Editing a minibinder against a Bradyrhizobium N-acetyltransferase

The target is an N-acetyltransferase from Bradyrhizobium.

Target sequence: MTQRRIIYGESADMCRWAAATIGAGGGFSSDAHAIGMEVDGEIVAVTVWNCFETHNCLMSIASDGSKRWMTREFLFRSFAYPYIQLGLPRTTTKSDERNLPSIRLAHHLGYREEGRLRKAAPGGRGDIVFGMLKEECRWIDRRFAEIAAKAEREVQNG

Starting binder sequence: MRFERRREPVVEVVARDKDGNVYQPFPPVLLSYKDALIREIREDGFEATASEPVTVPVMVKVRR

Structure prediction before any mutation:
């Protein structure tokens, strides 16, 4: 029986795992927050969010190369954090233009290309900038997202 | 609006429909928002329950 678990509260360790896994040599910015997915005691993926702004954050998913992390629960929790908990209208992810697996994953998740950053990647390569709007995200339930938004407005407006 | 890292009590909230289907469609919810969230879930015709709170580090929105 496969044991799957979402890891909260270990953001520093998760960010280090993610940075090492995707080759992000400088690591993530100091505002980074992360969750991990553990399968049978092993970390198989980490989602990192950083560079938080009023309407956006960056989102990165690092994985062990397996497909074990691509569950509805992990994808839900990865997108629910920015869109539901933080209420952001969008997220951004970036991929080295030659990282075809990462580019295919971004498209699979529902990201759309929004631009290219020339020379932003090693070796003079560019990064592709992808974005996703909250209303485009198929990994959250939009009905429940609206319920959460109503509740948050009620508390904030008290 | 800014985001700050704080240690806050949070709960897991579960919704159930009339057919017995179970949904956990929310990330951990700040305890301070729990009652409003449960009320809105119930107004949409679901049952709602919340876990016992645990205090964890979270990023939260703050007013400037």
């Amino acid at each position: 029986m496969t044991q799957r678990r979402i890891i909260y509260g270990e953001s520093a360790d998760m960010c280090r795992w993610a940075a090492a896994t995707i080759g992000a040599g400088g690591g993530f910015s100091s505002d980074a927050h992360a969750i991990g997915m553990e399968v049978d005691g092993e970390i198989v993926a980490v989602t990192v969010w950083n560079c938080f702004e009023t309407h956006n954050c960056l989102m990165s998913i690092a994985s062990d190369g397996s497909k074990r992390w691509m569950t509805r629960e992990f994808l839900f929790r990865s997108f629910a954090y920015p869109y539901i908990q933080l209420g952001l209208p969008r997220t951004t992810t970036k991929s080295d233009e030659r990282n075809l697996p990462s580019i295919r994953l971004a498209h699979h998740l529902g990201y759309r290309e929004e631009g290219r950053l020339r020379k932003a990647a090693p070796g003079g390569r560019g990064d592709i900038v992808f974005g996703m709007l909250k209303e485009e995200c198929r990994w959250i339930d939009r009905r429940f997202a609206e319920i959460a938004a109503k509740a948050e407005r009620e508390v904030q407006n008290g | 609006m800014r985001f700050e890292r704080r240690r806050e009590p949070v709960v897991e909230v579960v919704a159930r429909d009339k057919d017995g289907n179970v949904y956990q469609p929310f990330p951990p919810v700040l305890l301070s928002y729990k009652d409003a969230l449960i009320r809105e879930i119930r107004e949409d015709g679901f049952e709602a329950t919340a876990s016992e709170p645990v205090t964890v580090p979270v990023m939260v929105k703050v007013r400037r």

All structures and binding effects described here are computed predictions, not measurements.

Q: What does D to I at position 44, in the binder's helix, do?

A: The variant scores below the starting design, which remains the incumbent, or best design so far. An acid gives way to a branched hydrocarbon, but neither design has a reliable placement on the target, so contacts cannot explain the drop.

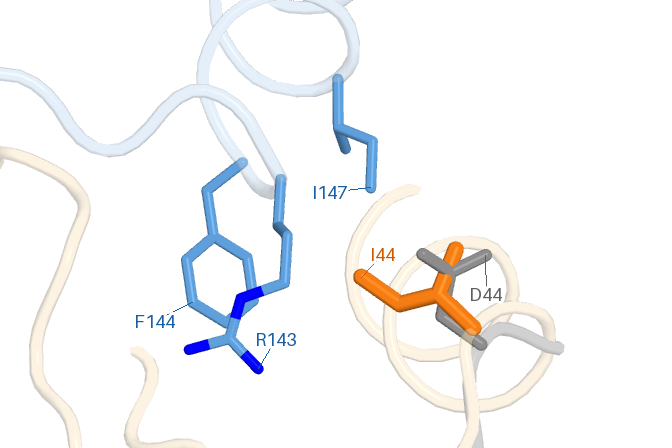
D to I at position 44 near target R143, F144 and I147, with the old binder overlaid on the new pose (old side chain gray, new orange, target residues blue). Each close-up shows one of several predicted models, with close polar atoms joined by dashes; the discussion ignores those that don't recur across predictions.

Q: How does P to M at position 25, in the binder's second strand, fare?

A: It is expected to hurt. Methionine is longer and more flexible than proline, but with the binding mode still uncertain, the cause is unknown.

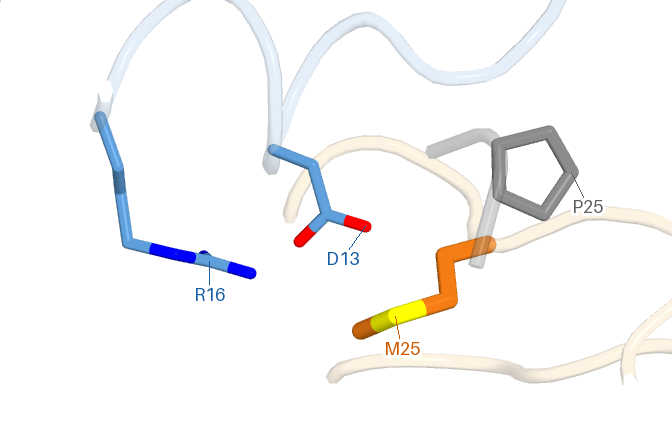
P to M at position 25 near target D13 and R16, with the old binder overlaid on the new pose.

Q: What about M to E at position 59, in the fourth strand?

A: The modelled interaction gets weaker. A nonpolar side chain becomes charged, and again there are no dependable contacts to compare.

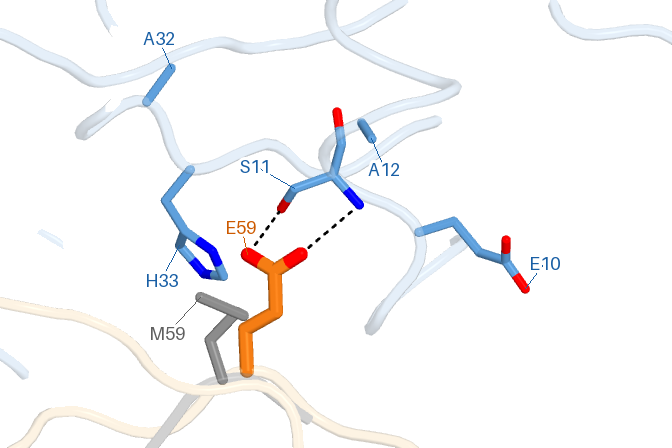
M to E at position 59 near target E10, S11 and H33, with the old binder overlaid on the new pose.

Q: What follows from P to Y at position 28, in a binder loop?

A: This variant scores far above the start and becomes the incumbent. The binder now takes a defined position, with the tyrosine against target Y8, H33, I35 and Y81 and hydrogen bonded to the backbone of target G9 and A34. A large ring tipped with a hydroxyl probably suits this site, which offers both aromatic surface and polar backbone.

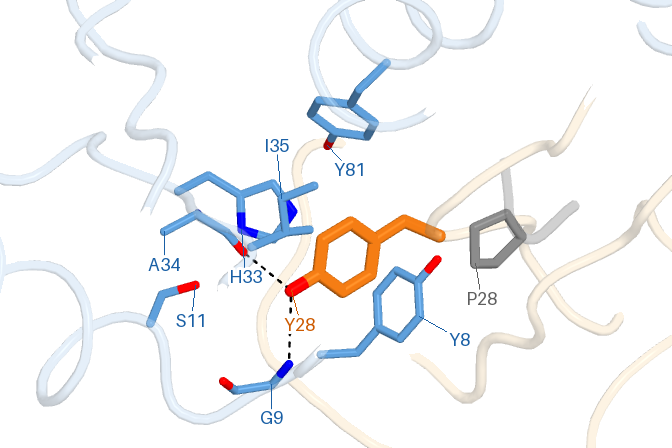
P to Y at position 28 among target Y8, G9, H33, A34, I35 and Y81.

Q: How does E to Q at position 12, in the first strand, compare?

A: The modelled interaction gets much weaker. Binder E12 touches and hydrogen bonds to target Y8 and forms a salt bridge with target R77. With glutamine, the binder's placement becomes uncertain again. The two side chains are similar in size, so the missing charge is the likely cause.

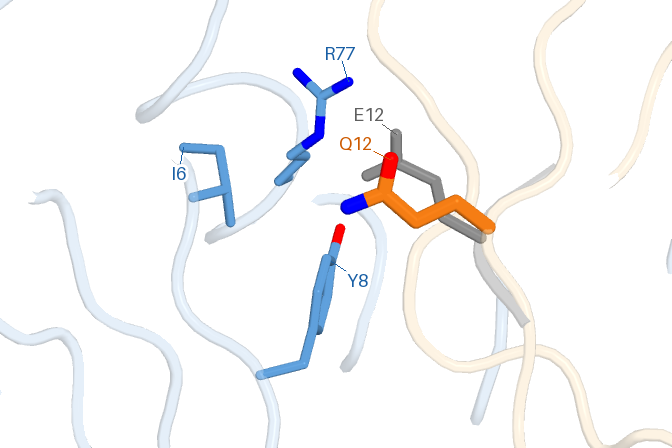
E to Q at position 12 near target Y8 and R77, with the variant overlaid on the earlier pose.

Q: What does F to A at position 46, in the loop after the helix, do?

A: It is expected to hurt greatly. The ring rests against target R143 and F144, whereas alanine keeps no lasting contact. Other contacts shift too, but the loss of aromatic packing is the simplest reading.

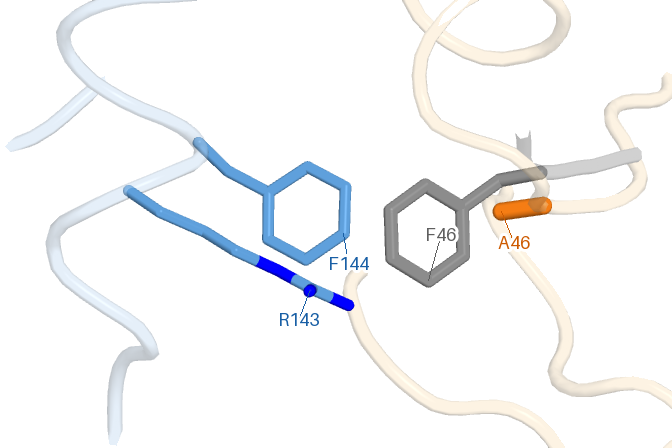
F to A at position 46 beside target R143 and F144.

Q: And T to V at position 55, in the fourth strand?

A: The modelled interaction gets stronger, and V55 joins Y28 in the incumbent. Neither threonine nor valine makes a consistent target contact, so the effect seems indirect, perhaps reflecting valine's preference for strands. Elsewhere, binder V22 meets target F144, while binder Y23 leaves it to lie against target R72 and E73, giving up its backbone hydrogen bond to R72.

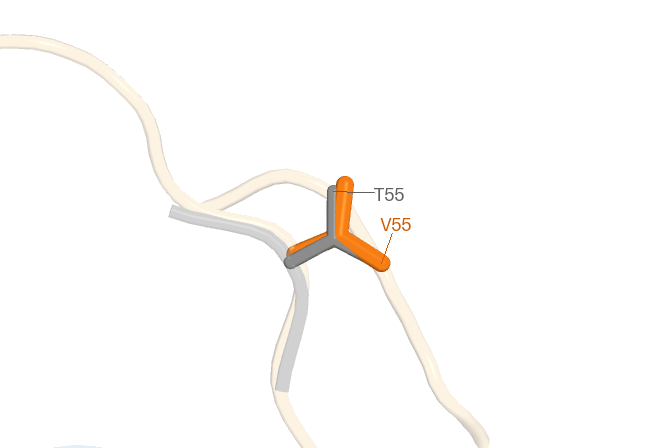
T to V at position 55, with no target residue near enough to draw.

Q: How does F to G at position 46 fare?

A: It scores far below the incumbent. Glycine gives up this loop position's contact with target F144, and binder E12 also loses its hold on target Y8. Together with the alanine variant, this suggests the position needs enough bulk to reach the target.

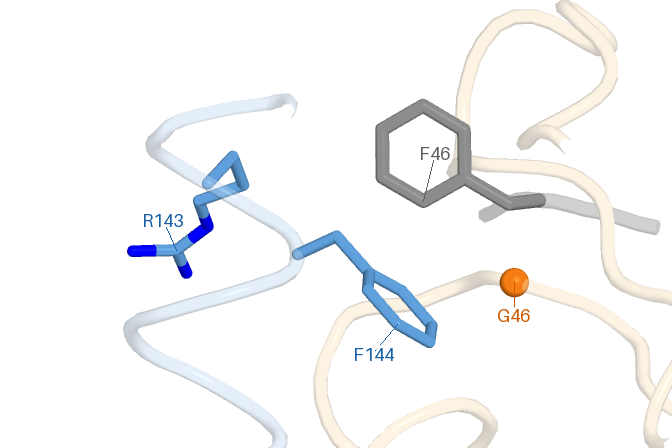
F to G at position 46 beside target R143 and F144.

Q: What about F to L at position 26, in the second strand?

A: The modelled interaction gets far weaker. Phenylalanine nestles against target I84, Q85 and F144, and with leucine the binder can no longer be placed reliably. Being hydrophobic is apparently not enough here; the ring's size or flat shape may matter.

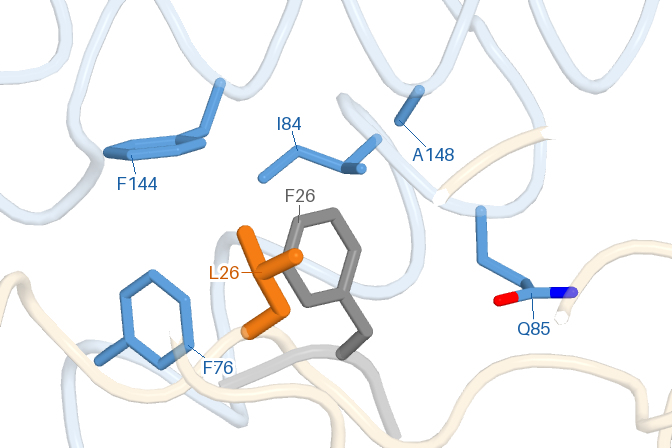
F to L at position 26 near target I84, Q85 and F144.

Q: What follows from F to A at position 3, in the first strand?

A: The variant scores far below the incumbent. The ring spans target F52, E53, L86 and L88, while alanine reaches only F52. A methyl group probably covers too little of this largely nonpolar patch.

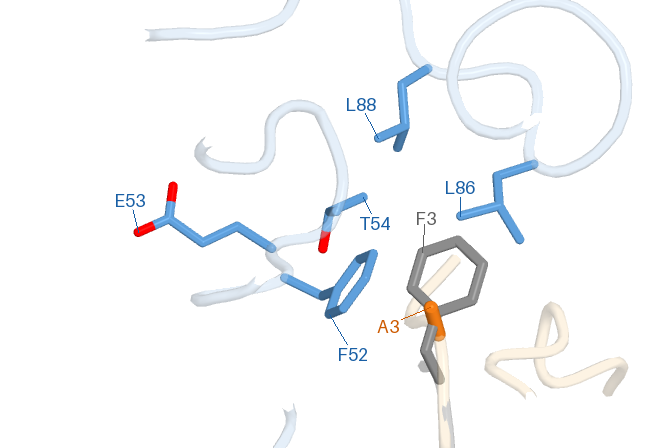
F to A at position 3 near target F52, E53, L86 and L88.

Q: How does E to S at position 40, in the helix, compare?

A: This edit is expected to hurt a great deal. Glutamate lies along target K150, A151 and E154 and pairs with the charge of K150. Serine instead hydrogen bonds to the backbone of target I147. That bond, and relief from the like charge of target E154, seemingly cannot repay the lost salt bridge and packing.

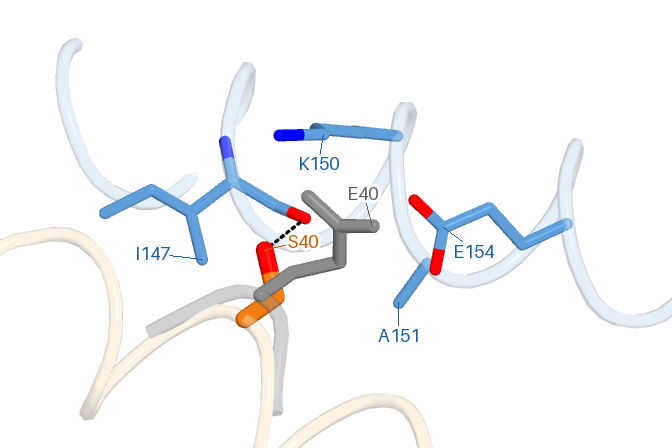
E to S at position 40 near target I147, K150, A151 and E154.

Q: What does I to N at position 41, also in the helix, do?

A: The modelled interaction gets much weaker, and the binding mode becomes uncertain. Isoleucine only grazes target F144 and I147, too little to explain so large a loss. It may support the binder's own fold in a way that polar asparagine cannot.

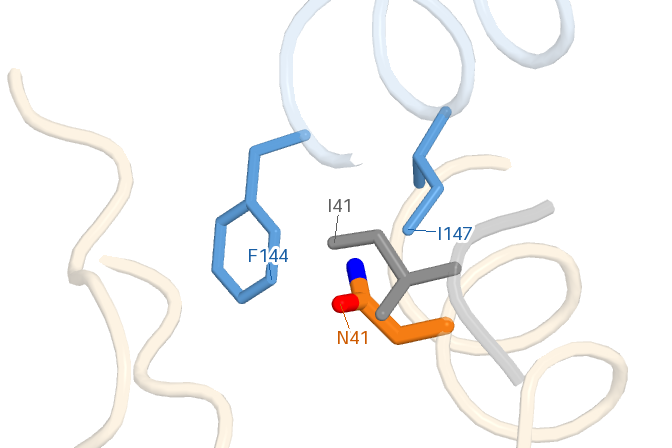
I to N at position 41 near target F144 and I147.

Q: And Y to R at position 23, in the second strand?

A: It is expected to help, so the incumbent now carries R23, Y28 and V55. Tyrosine sits against target R72, E73 and F76 and hydrogen bonds to target R77. Arginine instead forms a salt bridge with target D141, leans on F144 and makes a backbone hydrogen bond to R72. Salt bridges also appear between binder R7 and target E10, and between binder D44 and target R143. Better charge pairing plausibly accounts for the gain.

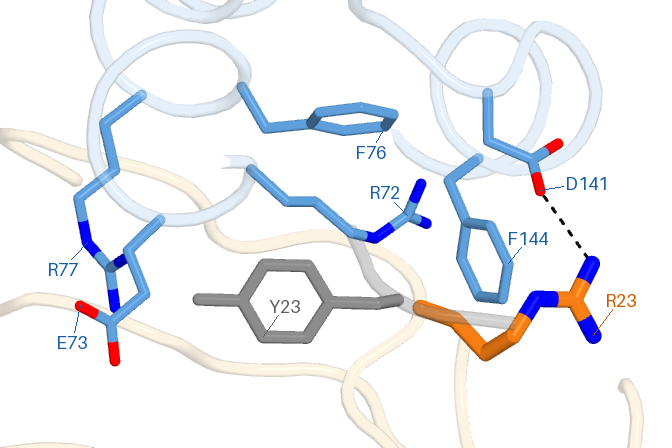
Y to R at position 23 among target R72, E73, F76, R77, D141 and F144.

Q: How does P to A at position 9, in the first strand, fare?

A: It scores below the incumbent. Neither residue stays in touch with the target, but binder R7 and P57 both lose contact with target E10. Proline's rigidity may help hold this part of the binder in place.

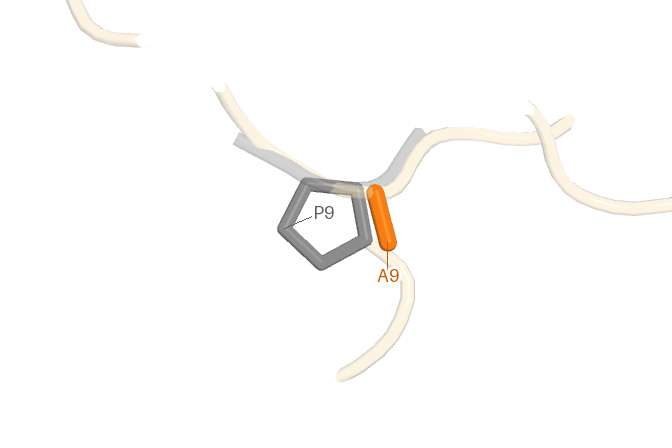
P to A at position 9, with no target residue near enough to draw.

Q: What about R to K at position 5, in the same strand?

A: The variant scores about level with the incumbent and is not kept. Lysine retains arginine's hydrogen bond to the backbone of target A32, adds one to that of S30 and touches D31, while binder R23 loses its backbone bond to target R72. Either long, basic side chain seems adequate.

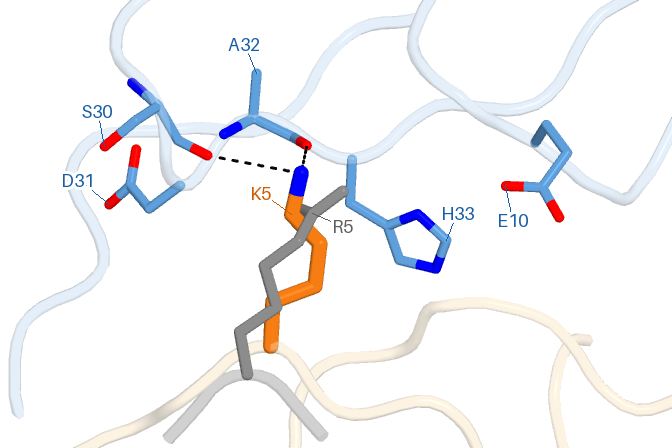
R to K at position 5 near target S30, D31 and A32.

Q: What does Y to D at position 33, in the helix, do?

A: The modelled interaction is essentially unchanged, and the incumbent stays. Tyrosine hydrogen bonds to the backbone of target A148 and lies against A151 and E152, whereas aspartate merely brushes target V155. New contacts may compensate, including binder F26 with target A148 and binder L37 with target A151.

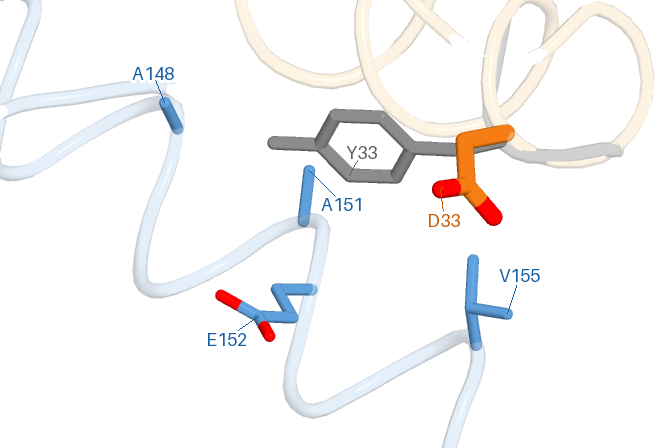
Y to D at position 33 near target A148, A151, E152 and V155.

The best design overall combines P to Y at position 28, T to V at position 55 and Y to R at position 23. It scores far above the start, and its interface is predicted with confidence.

Final binder sequence: MRFERRREPVVEVVARDKDGNVRQPFPYVLLSYKDALIREIREDGFEATASEPVVVPVMVKVRR

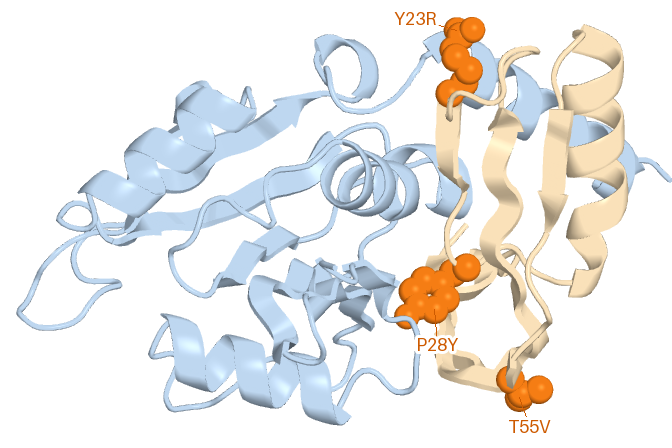
The final complex, with the target pale blue, the binder pale orange and the side chains that differ from the start as orange spheres.

Against this target, the predictions favor aromatic side chains on several patches. Binder Y28 fits among target Y8, H33 and Y81 and bonds to nearby backbone. Binder F26 covers target I84 and F144, binder F46 meets target R143 and F144, and binder F3 spans target F52, L86 and L88.

They also favor complementary charges: glutamates at binder positions 12 and 40 for target R77 and K150, and arginine at binder position 23 for target D141. Binder V55, P9 and I41 are preferred despite little or no target contact, while position 5 accepts lysine and position 33 accepts aspartate, so contacts alone are an imperfect guide to importance. The edits predicted to be most costly, and so the ones to avoid, shrink those phenylalanines, neutralize either glutamate or put polar asparagine at position 41.